What does this binder cover on its target? It sits on a mixed surface, mostly loops with the edges of a few strands, where greasy side chains lie beside acidic ones and stretches of backbone are open to hydrogen bonding. The target is a 2Fe-2S ferredoxin-type domain-containing protein from Flavobacteriales; domains of this type typically hold an iron-sulfur cluster and carry electrons. The binder is a nanobody, a single antibody domain that reaches its target mainly through three loops, CDR1, CDR2 and CDR3.

Target sequence: MSDTKTTLTILVDEETHVIEMKPKQSVLEAALKNEIDAPYSCQGGVCSTCIARITEGKATMANNQILTDGEIAEGLILTCQAHPTTPTISIDYDDV

Starting nanobody sequence: QVQLQESGGGLVQAGGSLRLSCAVSGSLSSFWALGWYRQAPGKQREFVASIYKRGLTLYRDSVKGRFTISRDNAKNTVYLQMNSLKPEDTAVYYCNAVDYSSYYGRGVDHYWGQGTQVTVSS

Structure prediction before any mutation:
């Protein structure tokens, strides 16, 4: 188990936020814990409301019933399921 | 107050096509996302398709290649073209709009239409 913190940069509704998170949190969970109004609905990987684009870093998704491999290759993630695998990650909710 | 009105549902034979329309009382460009969901009796509402402000479209796996979401900003209307319909597509279809103007909450505000019935006979 890593205690390593990840620096998460979020662009949402034209505002940029920089927070720290633990990789065991999802990107969405970290955003909400820091009172950032990120979009979501199901939180289960079965809808598209938590969609965003990675602009730096990498993440894996615990469950994904929406995105194709091609869409993931283009940088799309479901933030409710996304866990960073790099020390920094940047997410853009407005680039969709 | 945002209002969404679906139309275009009906009864169609398997293999057939329908086009659903959703008239929105506001400018489509003001919403972050527009989409379609569906609910069959006794089942949970499920995601079908979405179109985002900058034009990204996403689809549920089971409808990819058969359904196409689109919008006409001049008419403030969202469409769902449904081809190669199957009995399992039978449901009430709901139009959805999503906006960032949420208060005290998590995520965004969701707006829903009243739904239109689609029935696909075998």
């Amino acid at each position: 188990m890593s205690d390593t913190k990840t620096t998460l940069t979020i662009l949402v509704d034209e505002e940029t936020h920089v927070i720290e998170m633990k990789p065991k949190q999802s990107v969405l969970e970290a955003a909400l814990k820091n009172e950032i109004d990120a979009p979501y609905s199901c939180q289960g990987g079965v809808c598209s409301t938590c969609i965003a684009r990675i602009t730096e870093g990498k993440a894996t998704m615990a469950n994904n019933q929406i995105l194709t491999d091609g869409e993931i290759a283009e940088g799309l993630i479901l933030t409710c399921q996304a866990h960073p695998t790099t020390p920094t990650i940047s997410i853009d909710y407005d680039d969709v | 107050q945002v209002q969404l009105q679906e139309s275009g549902g009906g009864l169609v034979q398997a293999g057939g096509s329908l086009r659903l329309s959703c008239a929105v009382s506001g400018s489509l460009s003001s919403f972050w996302a527009l989409g379609w969901y569906r609910q069959a009796p006794g089942k949970q509402r499920e995601f079908v398709a979405s179109i985002y402000k900058r034009g990204l479209t996403l689809y549920r796996d089971s409808v990819k290649g058969r359904f196409t979401i689109s919008r006409d900003n001049a008419k403030n209307t969202v469409y769902l073209q449904m081809n190669s319909l199957k009995p399992e597509d039978t449901a009430v279809y709901y139009c959805n709009a999503v906006d960032y103007s949420s208060y005290y909450g998590r995520g965004v505000d969701h707006y829903w239409g009243q739904g239109t019935q689609v029935t696909v006979s075998s």

How does the starting design hold on? Numbering simply runs along each chain as shown. In CDR1, the binder's Trp32 lies against the target's Pro39, Thr49, Ile51 and Val96. In CDR2, Ser50 and Tyr52 hydrogen-bond with Ser48, Arg54 forms a salt bridge with Asp95, and Leu56 and Leu58 cover greasy ground around Ile51, Leu67, Leu76 and Val96. The framework adds Phe47, against Cys47, Ser48 and Ile66, and Lys64, near Ile66 and Thr68. In CDR3, Tyr100 meets Val12 and Asp13, while Val108 meets Pro39.

How should the answers below be read? The structures, and every verdict of better, worse or unchanged, are computed estimates, not measurements. Each variant is compared with the template, the best design so far, and replaces it only if it is predicted to be better.

Is the variant with tryptophan 32 to phenylalanine, serine 102 to methionine and glycine 107 to alanine a stronger binder? Trp32 in CDR1 touches the target's Pro39, Thr49, Ile51 and Val96, and its side chain hydrogen-bonds to the backbone of Tyr93. In CDR3, Ser102 has no lasting contact and Gly107 only grazes Asp37, Ala38 and Tyr40.

No, it is predicted to be a weaker binder, and the template stays. Phe32 keeps Pro39 and Val96 but loses the rest. Met102 finds nothing to hold, and Ala107 grazes only Asp37. A likely reason is that phenylalanine is smaller than tryptophan and cannot hydrogen-bond through its side chain, though the three substitutions are not separated.

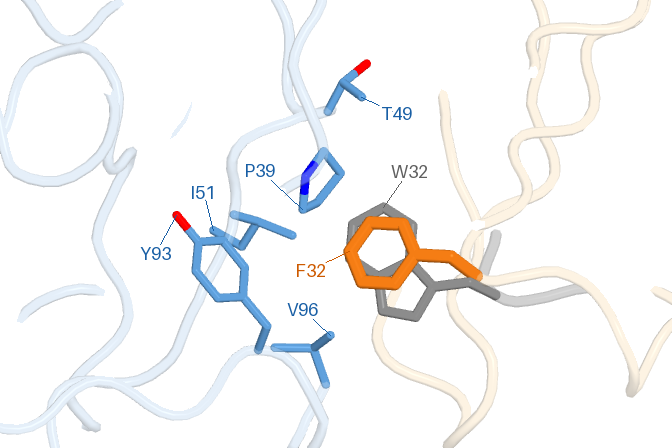
Tryptophan 32 to phenylalanine, with the old side chain in gray, the new one in orange, and the target's Pro39, Thr49, Ile51, Tyr93 and Val96 in blue. The close-ups each come from a single predicted structure, whose polar contacts are dashed; the text goes by what most predictions agree on, which may be fewer bonds.

Would you be able to tell me whether tryptophan 32 to leucine, threonine 57 to arginine and glycine 107 to leucine damage the interface between this binder and the target? Trp32 has the broad contacts just described. Thr57, in CDR2, brushes Glu71 of the target, and Gly107 grazes Asp37, Ala38 and Tyr40.

Yes, binding likely suffers, and by a large margin, so the template is unchanged. The model cannot place this variant reliably, so there are no new contacts to read. Leucine has neither the aromatic surface nor the hydrogen-bonding group of tryptophan, which may contribute, but the blame cannot be divided among the three.

Can you please tell me, is the variant with serine 50 to glycine, arginine 54 to lysine and leucine 58 to glycine better, worse or the same as the template for binding the target? All three sit in CDR2. Ser50 hydrogen-bonds with Ser48. Arg54 pairs with Asp95, hydrogen-bonds to the backbone of Asp94 and lies along Val96. Leu58 covers Ser48, Ile51 and Leu67.

Worse, and far worse, by prediction; the template stays. Again the modelled pose is too uncertain to interpret. Two glycines remove two side chains that touch the target, which probably matters more than exchanging one positive residue for another, but this variant cannot prove it.

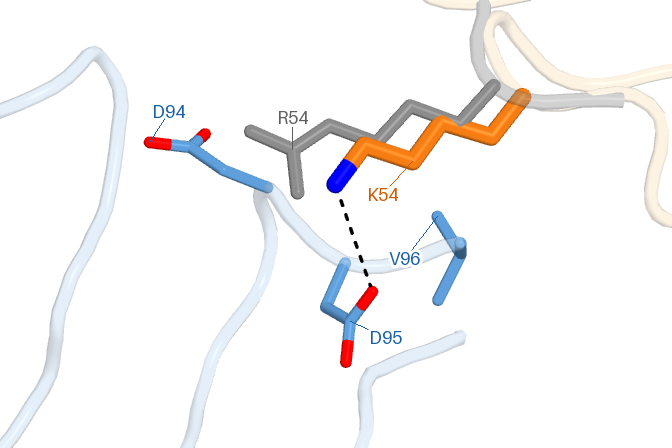
Arginine 54 to lysine, near the target's Asp94, Asp95 and Val96.

Is the tyrosine 59 to asparagine variant a stronger binder? Tyr59 lies at the end of CDR2, where it just reaches Ile66 of the target.

No, it is predicted to bind about as well, and the template is kept. Asn59 makes the same slight contact with Ile66. The side chain probably sits too far out for its size or aromaticity to count for much.

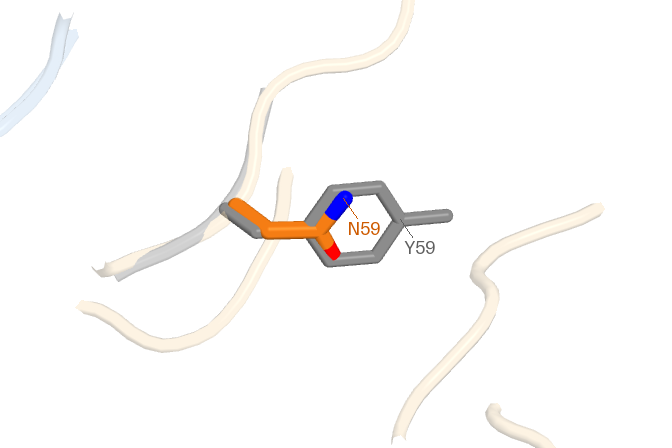
Tyrosine 59 to asparagine, with no target residue close enough to be drawn.

Would you be able to tell me whether tyrosine 59 to tryptophan damages the interface between this binder and the target? The starting point is the same marginal touch on Ile66.

No, binding likely holds, with no real change, and the template stays. Trp59 still only skims Ile66. Nearby, the binder's Lys64 no longer lies against Thr68, a loss that seems to cost little. A larger ring appears to gain nothing where there is so little target surface to cover.

Can you please tell me, is the tyrosine 52 to leucine variant better, worse or the same as the template for binding the target? Tyr52, in CDR2, hydrogen-bonds with Ser48, both to its side chain and to its backbone, and rests on Ile51 and Val96.

About the same, by prediction, so the template does not change. Leu52 gives up the hydrogen bonds but still covers Ile51 and Val96. In CDR3, Tyr100 gains a hydrogen bond to the backbone of Asp37, and Ser102 gains one with Asp13. The retained greasy contact, perhaps helped by these gains, may offset what is lost.

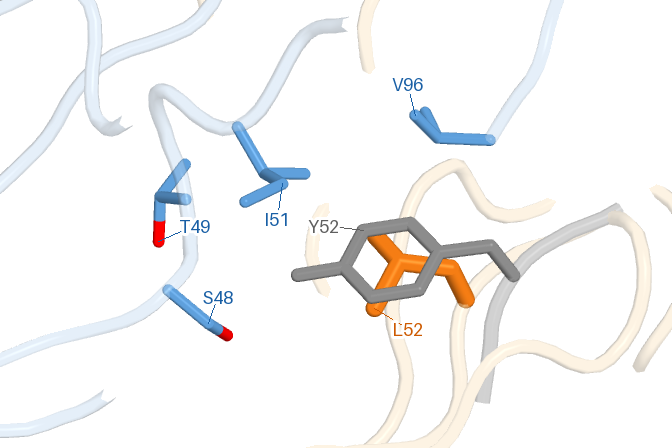
Tyrosine 52 to leucine, near the target's Ser48, Thr49, Ile51 and Val96.

Is the arginine 106 to threonine variant a stronger binder? Arg106 is in CDR3 and has no lasting contact with the target.

No, it is expected to bind about as well, and the template remains. Thr106 comes just within reach of Asp37. Since the arginine is not engaged to begin with, losing its charge probably costs little.

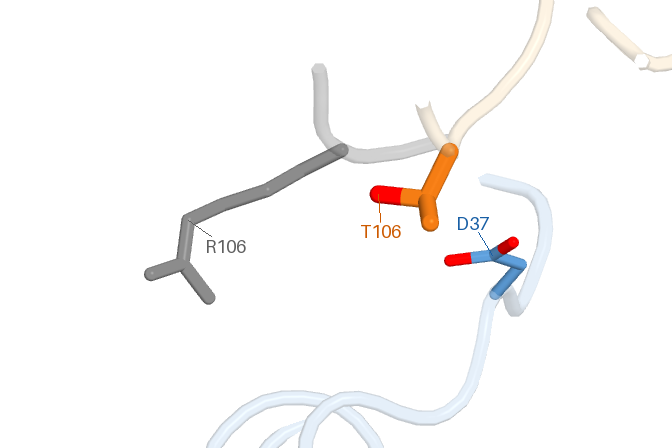
Arginine 106 to threonine, with the old binder laid onto the new pose, near the target's Asp37.

Would you be able to tell me whether serine 50 to alanine, tyrosine 100 to asparagine and serine 102 to asparagine damage the interface between this binder and the target? Ser50 hydrogen-bonds with Ser48, Tyr100 lies over Val12 and Asp13, and Ser102 has no steady partner.

Yes, binding likely suffers, and the template stays. Ala50 is left with a faint touch on Ser48, Asn100 with a faint touch on Asp13, and Asn102 with nothing. Lys64 also loses its contact with Thr68. Alanine cannot replace serine's hydrogen bond, and asparagine lacks tyrosine's broad ring; either loss, or both, could explain the drop.

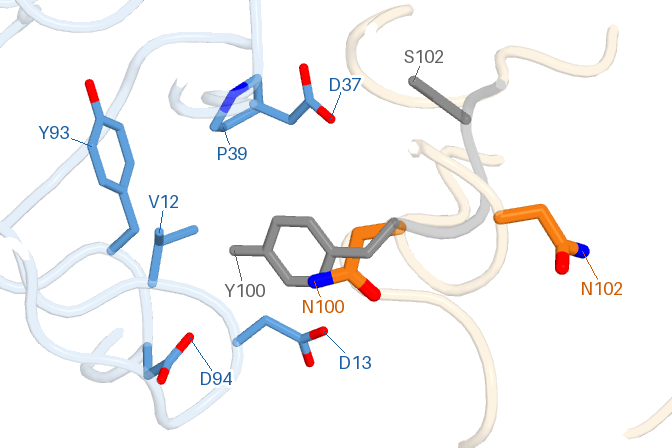
Tyrosine 100 to asparagine and serine 102 to asparagine, near the target's Val12, Asp13, Asp37, Pro39, Tyr93 and Asp94.

Can you please tell me, is the tyrosine 52 to phenylalanine variant better, worse or the same as the template for binding the target? This substitution removes only the hydroxyl group from Tyr52, which hydrogen-bonds with Ser48 and lies against Ile51 and Val96.

Better, by prediction, so Phe52 is carried forward in a new template. The hydrogen bonds to Ser48 are gone, but the ring now rests on Ser48 as well as Ile51 and Val96. On this largely greasy spot, an aromatic ring without a polar group probably fits better. The substitution is made alone, so the predicted gain belongs to it.

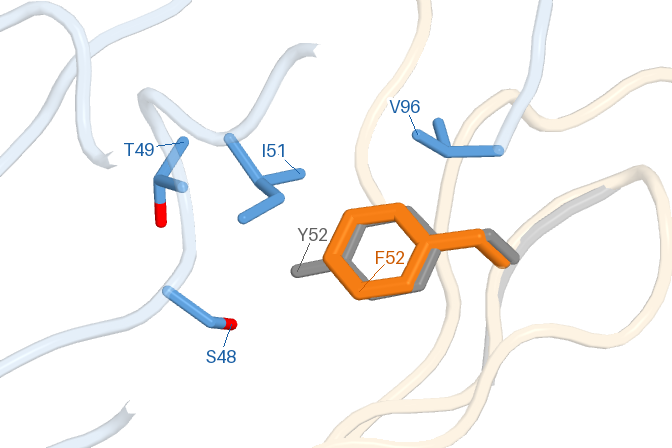
Tyrosine 52 to phenylalanine, near the target's Ser48, Thr49, Ile51 and Val96.

Is the variant with tryptophan 32 to serine, tyrosine 104 to lysine and glycine 107 to tyrosine a stronger binder? Trp32 still has its wide footprint and its hydrogen bond to the backbone of Tyr93. Tyr104 has no lasting contact, and Gly107 now skims Asp37 alone.

No, it is predicted to be a far weaker binder, and the template with Phe52 stays. Ser32 touches nothing steadily, and neither does Lys104. Tyr107 settles on the target's Tyr40. The binder's Tyr100 gains a hydrogen bond to the backbone of Thr49 but leaves Val12. Serine is probably too short to do tryptophan's work, though the other two substitutions may share the blame.

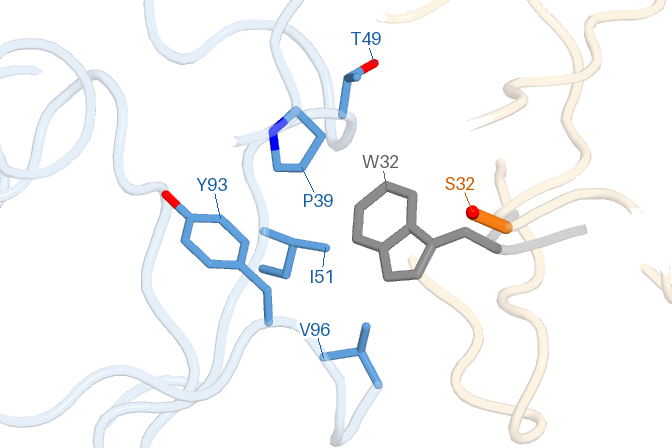
Tryptophan 32 to serine, near the target's Pro39, Thr49, Ile51, Tyr93 and Val96.

Would you be able to tell me whether serine 50 to threonine, leucine 56 to isoleucine and glycine 105 to phenylalanine damage the interface between this binder and the target? Ser50 hydrogen-bonds with Ser48, Leu56 covers Leu76 and Val96, and Gly105 in CDR3 grazes Asp37.

Yes, binding likely suffers badly, and the template is kept. Yet all three new residues make the same contacts as the old ones. The only listed loss is that Arg54 no longer lies against Val96. The contacts do not explain so large a drop; the added bulk of phenylalanine in place of glycine may strain CDR3, but that is a guess.

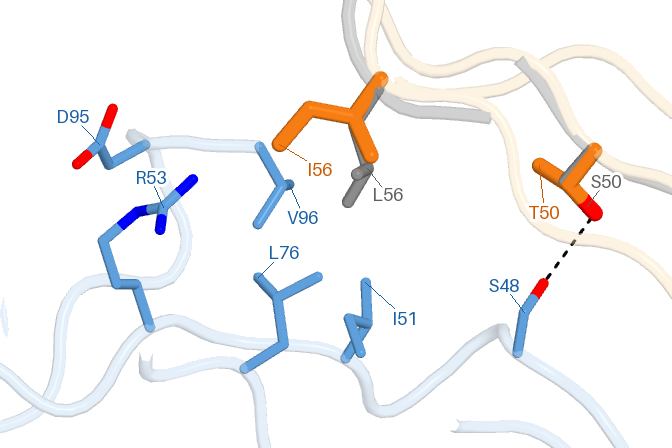
Leucine 56 to isoleucine and serine 50 to threonine, near the target's Ser48, Ile51, Arg53, Leu76, Asp95 and Val96.

Can you please tell me, is the variant with tryptophan 32 to arginine, arginine 54 to lysine and valine 98 to glutamine better, worse or the same as the template for binding the target? Trp32 has the contacts already described. Arg54 has its salt bridge with Asp95 and a backbone pairing with Val96. Val98, at the start of CDR3, has no lasting contact.

Better, by a large predicted margin, and all three substitutions enter the template. Arg32 rests on Pro39, and its side chain hydrogen-bonds to the backbone of Thr49, Ile51 and Tyr93. Lys54 keeps the salt bridge and backbone pairing, and Gln98 hydrogen-bonds with Thr49. Elsewhere, Asp61 pairs with Gln65 through the backbone, and Tyr100 hydrogen-bonds to the backbone of Tyr93. The likely theme is long polar side chains meeting exposed polar groups, but no single substitution can claim the gain.

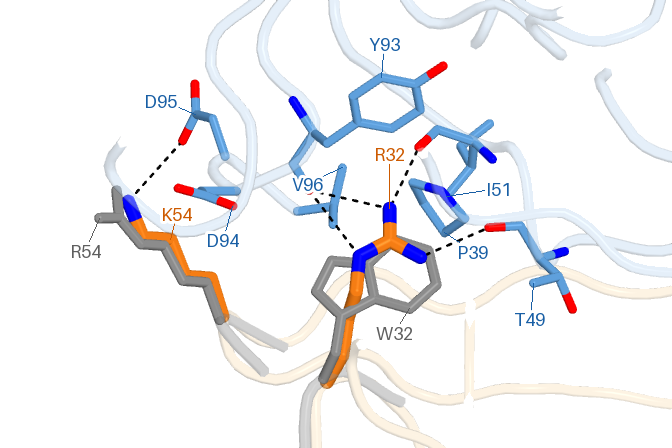
Tryptophan 32 to arginine and arginine 54 to lysine, near the target's Pro39, Thr49, Ile51, Tyr93, Asp94, Asp95 and Val96.

Is the variant with glycine 55 to phenylalanine, leucine 58 to methionine and glycine 107 to leucine a stronger binder? Gly55 in CDR2 brushes Val96. Leu58 covers Ser48, Ile51, Ile66 and Leu67. Gly107 now hydrogen-bonds to Asp37 through its own backbone.

No, it is predicted to be far weaker, and the template stays. Phe55 adds no firm contact, while Met58 keeps its neighbors and also reaches Glu71. Leu107 lies against Asp37 and Ala38 but loses the hydrogen bond. Asp61 lets go of Gln65, and Gln98 of Thr49. Bulky side chains in place of two glycines may shift the loops, though the variant does not isolate them.

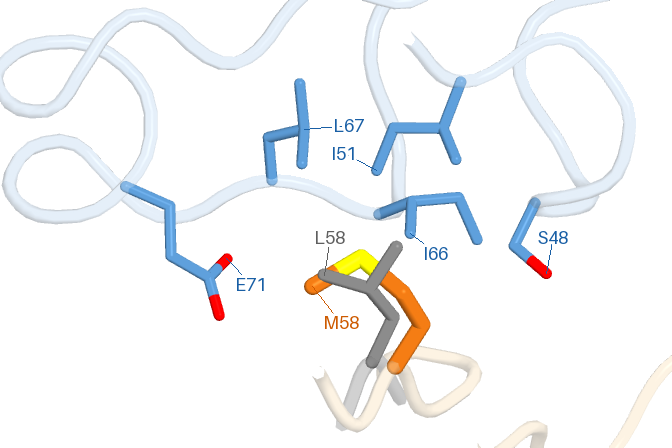
Leucine 58 to methionine, near the target's Ser48, Ile51, Ile66, Leu67 and Glu71.

Would you be able to tell me whether arginine 32 to tyrosine, serine 50 to glutamate and valine 108 to threonine damage the interface between this binder and the target? Arg32 holds the backbone of Thr49, Ile51 and Tyr93, Ser50 hydrogen-bonds with Ser48, and Val108, late in CDR3, lies against Pro39 and Thr49.

Yes, binding likely suffers severely, and the template is unchanged. Tyr32 hydrogen-bonds only to the backbone of Thr49. Glu50 keeps the bond with Ser48, and Thr108 gains hydrogen bonds to the backbone of Tyr40. Gly105 and His110 also gain bonds, to Tyr40 and Ser41. However, Lys54 loses its salt bridge with Asp95, perhaps because the new glutamate puts negative charge on a binder that faces acidic residues. The three effects remain entangled.

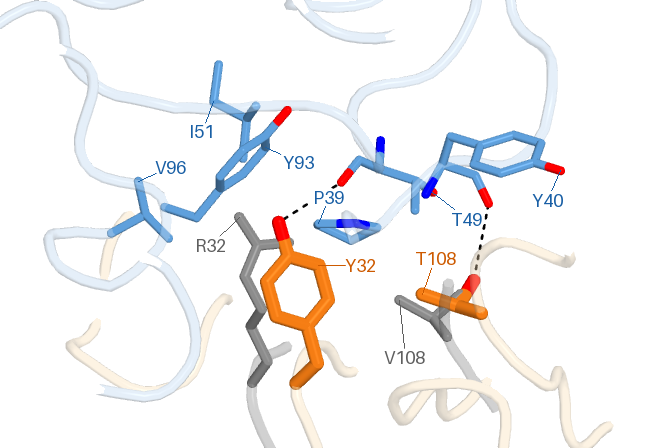
Arginine 32 to tyrosine and valine 108 to threonine, near the target's Pro39, Tyr40, Thr49, Ile51, Tyr93 and Val96.

Can you please tell me, is the variant with leucine 56 to proline, serine 101 to threonine and glycine 107 to tyrosine better, worse or the same as the template for binding the target? Leu56 covers Leu76 and Val96, Ser101 in CDR3 grazes Asp37, and Gly107 hydrogen-bonds to Asp37 through its backbone.

Worse, and far worse, by prediction; the template stays. Pro56 keeps Val96 but loses Leu76, and Thr101 changes nothing visible. Tyr107 moves onto Tyr40 and gives up the bond to Asp37. Gly105 loses its own backbone bond to Asp37, and Gln98 its bond with Thr49. Proline's compact, rigid side chain probably cannot reach as leucine does, but it is only one of three suspects.

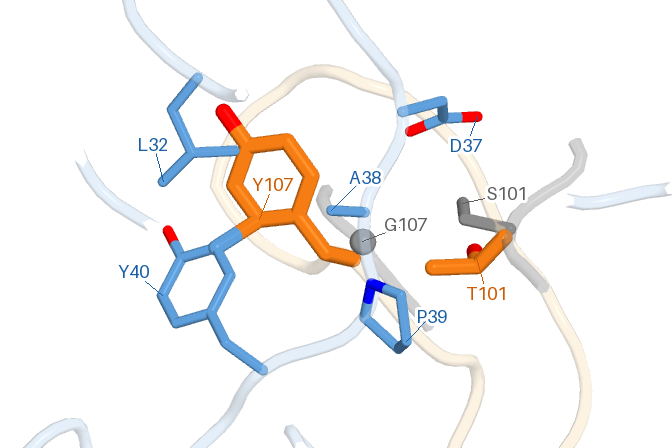
Glycine 107 to tyrosine and serine 101 to threonine, near the target's Leu32, Asp37, Ala38, Pro39 and Tyr40.

Is the variant with lysine 53 to arginine, tyrosine 104 to arginine and arginine 106 to serine a stronger binder? Lys53 in CDR2 grazes Val96, Tyr104 grazes Glu35 and Asp37, and Arg106 hydrogen-bonds to Asp37 through its backbone.

No, it is expected to bind about as well, so the template is kept. Arg53 behaves like the lysine. Arg104 lies against Asp37, while Ser106 loses the backbone bond and only skims Asp37 and Tyr40. Placing a positive charge by Asp37 may make up for the lost bond.

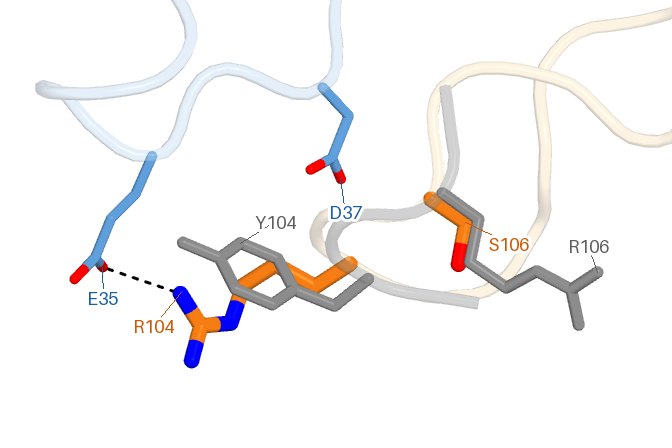
Tyrosine 104 to arginine and arginine 106 to serine, near the target's Glu35 and Asp37.

Would you be able to tell me whether phenylalanine 52 to alanine, lysine 54 to arginine and leucine 56 to isoleucine damage the interface between this binder and the target? Phe52 covers Ser48, Ile51 and Val96. Lys54 pairs with Asp95 and Val96, and Leu56 covers Leu76 and Val96.

Yes, binding likely suffers greatly, and the template stays. Ala52 reaches only Val96. Arg54 and Ile56 keep all the contacts of the residues they replace, while Gln98 loses its bond with Thr49. The small alanine probably leaves greasy surface uncovered, which makes it the leading suspect but not a proven one.

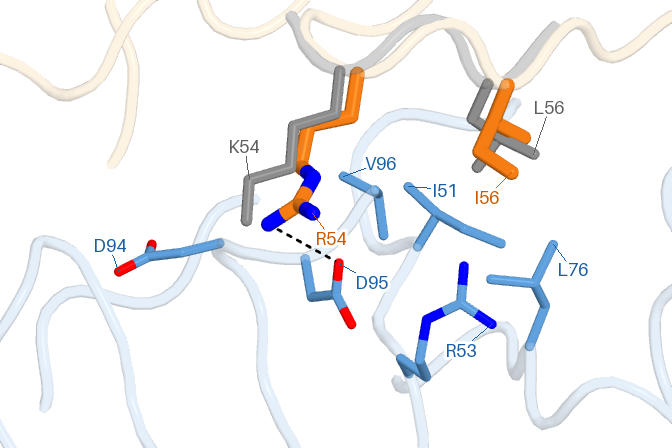
Lysine 54 to arginine and leucine 56 to isoleucine, near the target's Ile51, Arg53, Leu76, Asp94, Asp95 and Val96.

Can you please tell me, is the variant with lysine 53 to phenylalanine, serine 101 to tyrosine and glycine 105 to valine better, worse or the same as the template for binding the target? Lys53 grazes Val96, Ser101 grazes Asp37, and Gly105 hydrogen-bonds to Asp37 through its backbone.

Worse, by a large predicted margin, and the template remains. Phe53 lies against Asp94 and Tyr101 against Asp13, but Val105 has no lasting contact. Lys54 draws back from Asp95, although its salt bridge is not listed as lost. Gln98 loses Thr49, and Tyr100 loses Pro39. Swapping a positive side chain for a greasy one beside acidic residues is probably a poor trade, though the CDR3 changes may matter as much.

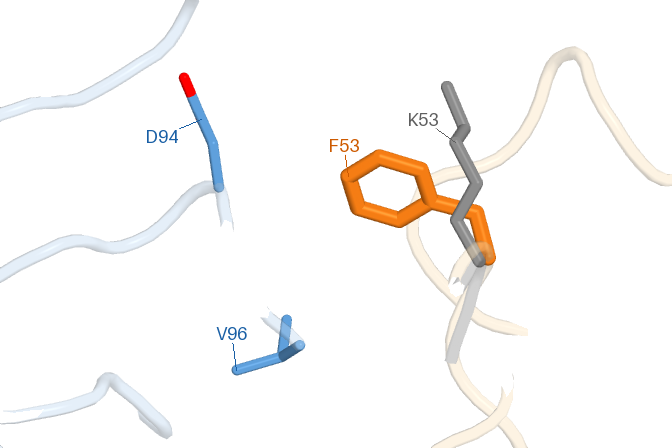
Lysine 53 to phenylalanine, near the target's Asp94 and Val96.

Is the variant with alanine 33 to phenylalanine, tyrosine 59 to phenylalanine and tyrosine 104 to proline a stronger binder? Ala33 in CDR1 has no lasting contact. Tyr59 grazes Gln65 and Ile66, and Tyr104 grazes Glu35 and Asp37.

Yes, it is predicted to be stronger, and all three substitutions join the template. The new contacts are modest: Phe33 just reaches Ser48 and Thr49, Phe59 touches what Tyr59 did, and Pro104 keeps only Asp37. These contacts hardly explain the gain. Proline can stiffen a loop, which may help CDR3, but the credit cannot be assigned.

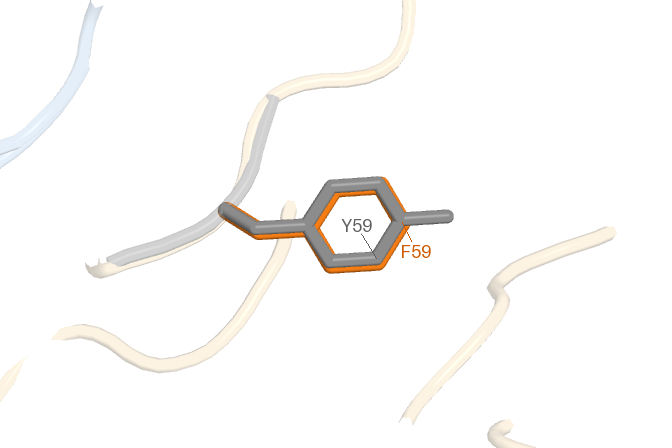
Tyrosine 59 to phenylalanine, with no target residue close enough to be drawn.

Which design is best overall? It is this last template, predicted to bind far more strongly than the starting nanobody. It carries Arg32, Phe33, Phe52, Lys54, Phe59, Gln98 and Pro104.

Final nanobody sequence: QVQLQESGGGLVQAGGSLRLSCAVSGSLSSFRFLGWYRQAPGKQREFVASIFKKGLTLFRDSVKGRFTISRDNAKNTVYLQMNSLKPEDTAVYYCNAQDYSSYPGRGVDHYWGQGTQVTVSS

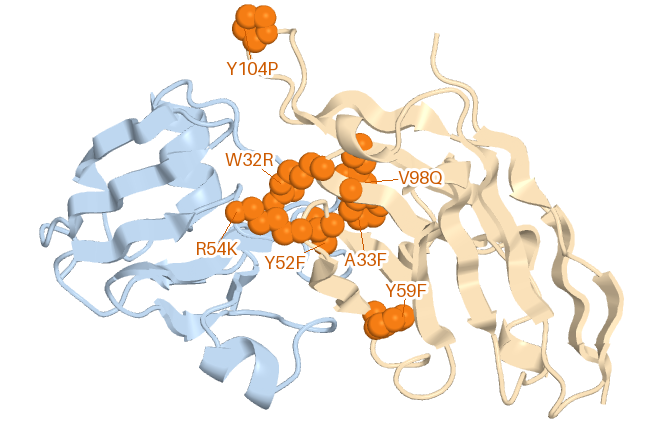
The whole final complex, with the target in pale blue, the binder in pale orange, and the side chains that differ from the start shown as orange spheres.

What, then, does this target want from a binder? At position 32, the predictions favor a long side chain that can hydrogen-bond to the exposed backbone of Thr49, Ile51 and Tyr93. Arginine appears in the best design, tryptophan serves in the start, and every variant with a smaller residue there fares worse, though always alongside other changes.

Position 52 gives the clearest lesson, because phenylalanine is tested alone: a greasy aromatic ring suits Ser48, Ile51 and Val96. Leucine roughly matches the original tyrosine, while alanine appears only in a much weaker variant. Position 54 should carry a positive charge for Asp95. Both lysine and arginine can make that contact, and the results do not settle which is better.

Leucines at 56 and 58 suit the greasy ground around Ile51, Leu67, Leu76 and Val96, and serine at 50 suits Ser48. Every variant that alters one of these is predicted to be weaker, but never through that change alone. At 98, a polar glutamine that can reach Thr49 belongs to the most improved group, and Tyr100 is worth keeping for its broad contacts.

What is best avoided? The predictions advise against bulk at glycines 55, 105 and 107, and against a greasy residue at 53 or a negative one at 50, near the acidic Asp94 and Asp95, though each of these warnings comes from combined changes. Positions 59 and 106 look tolerant, so effort is better spent where the binder truly meets the target.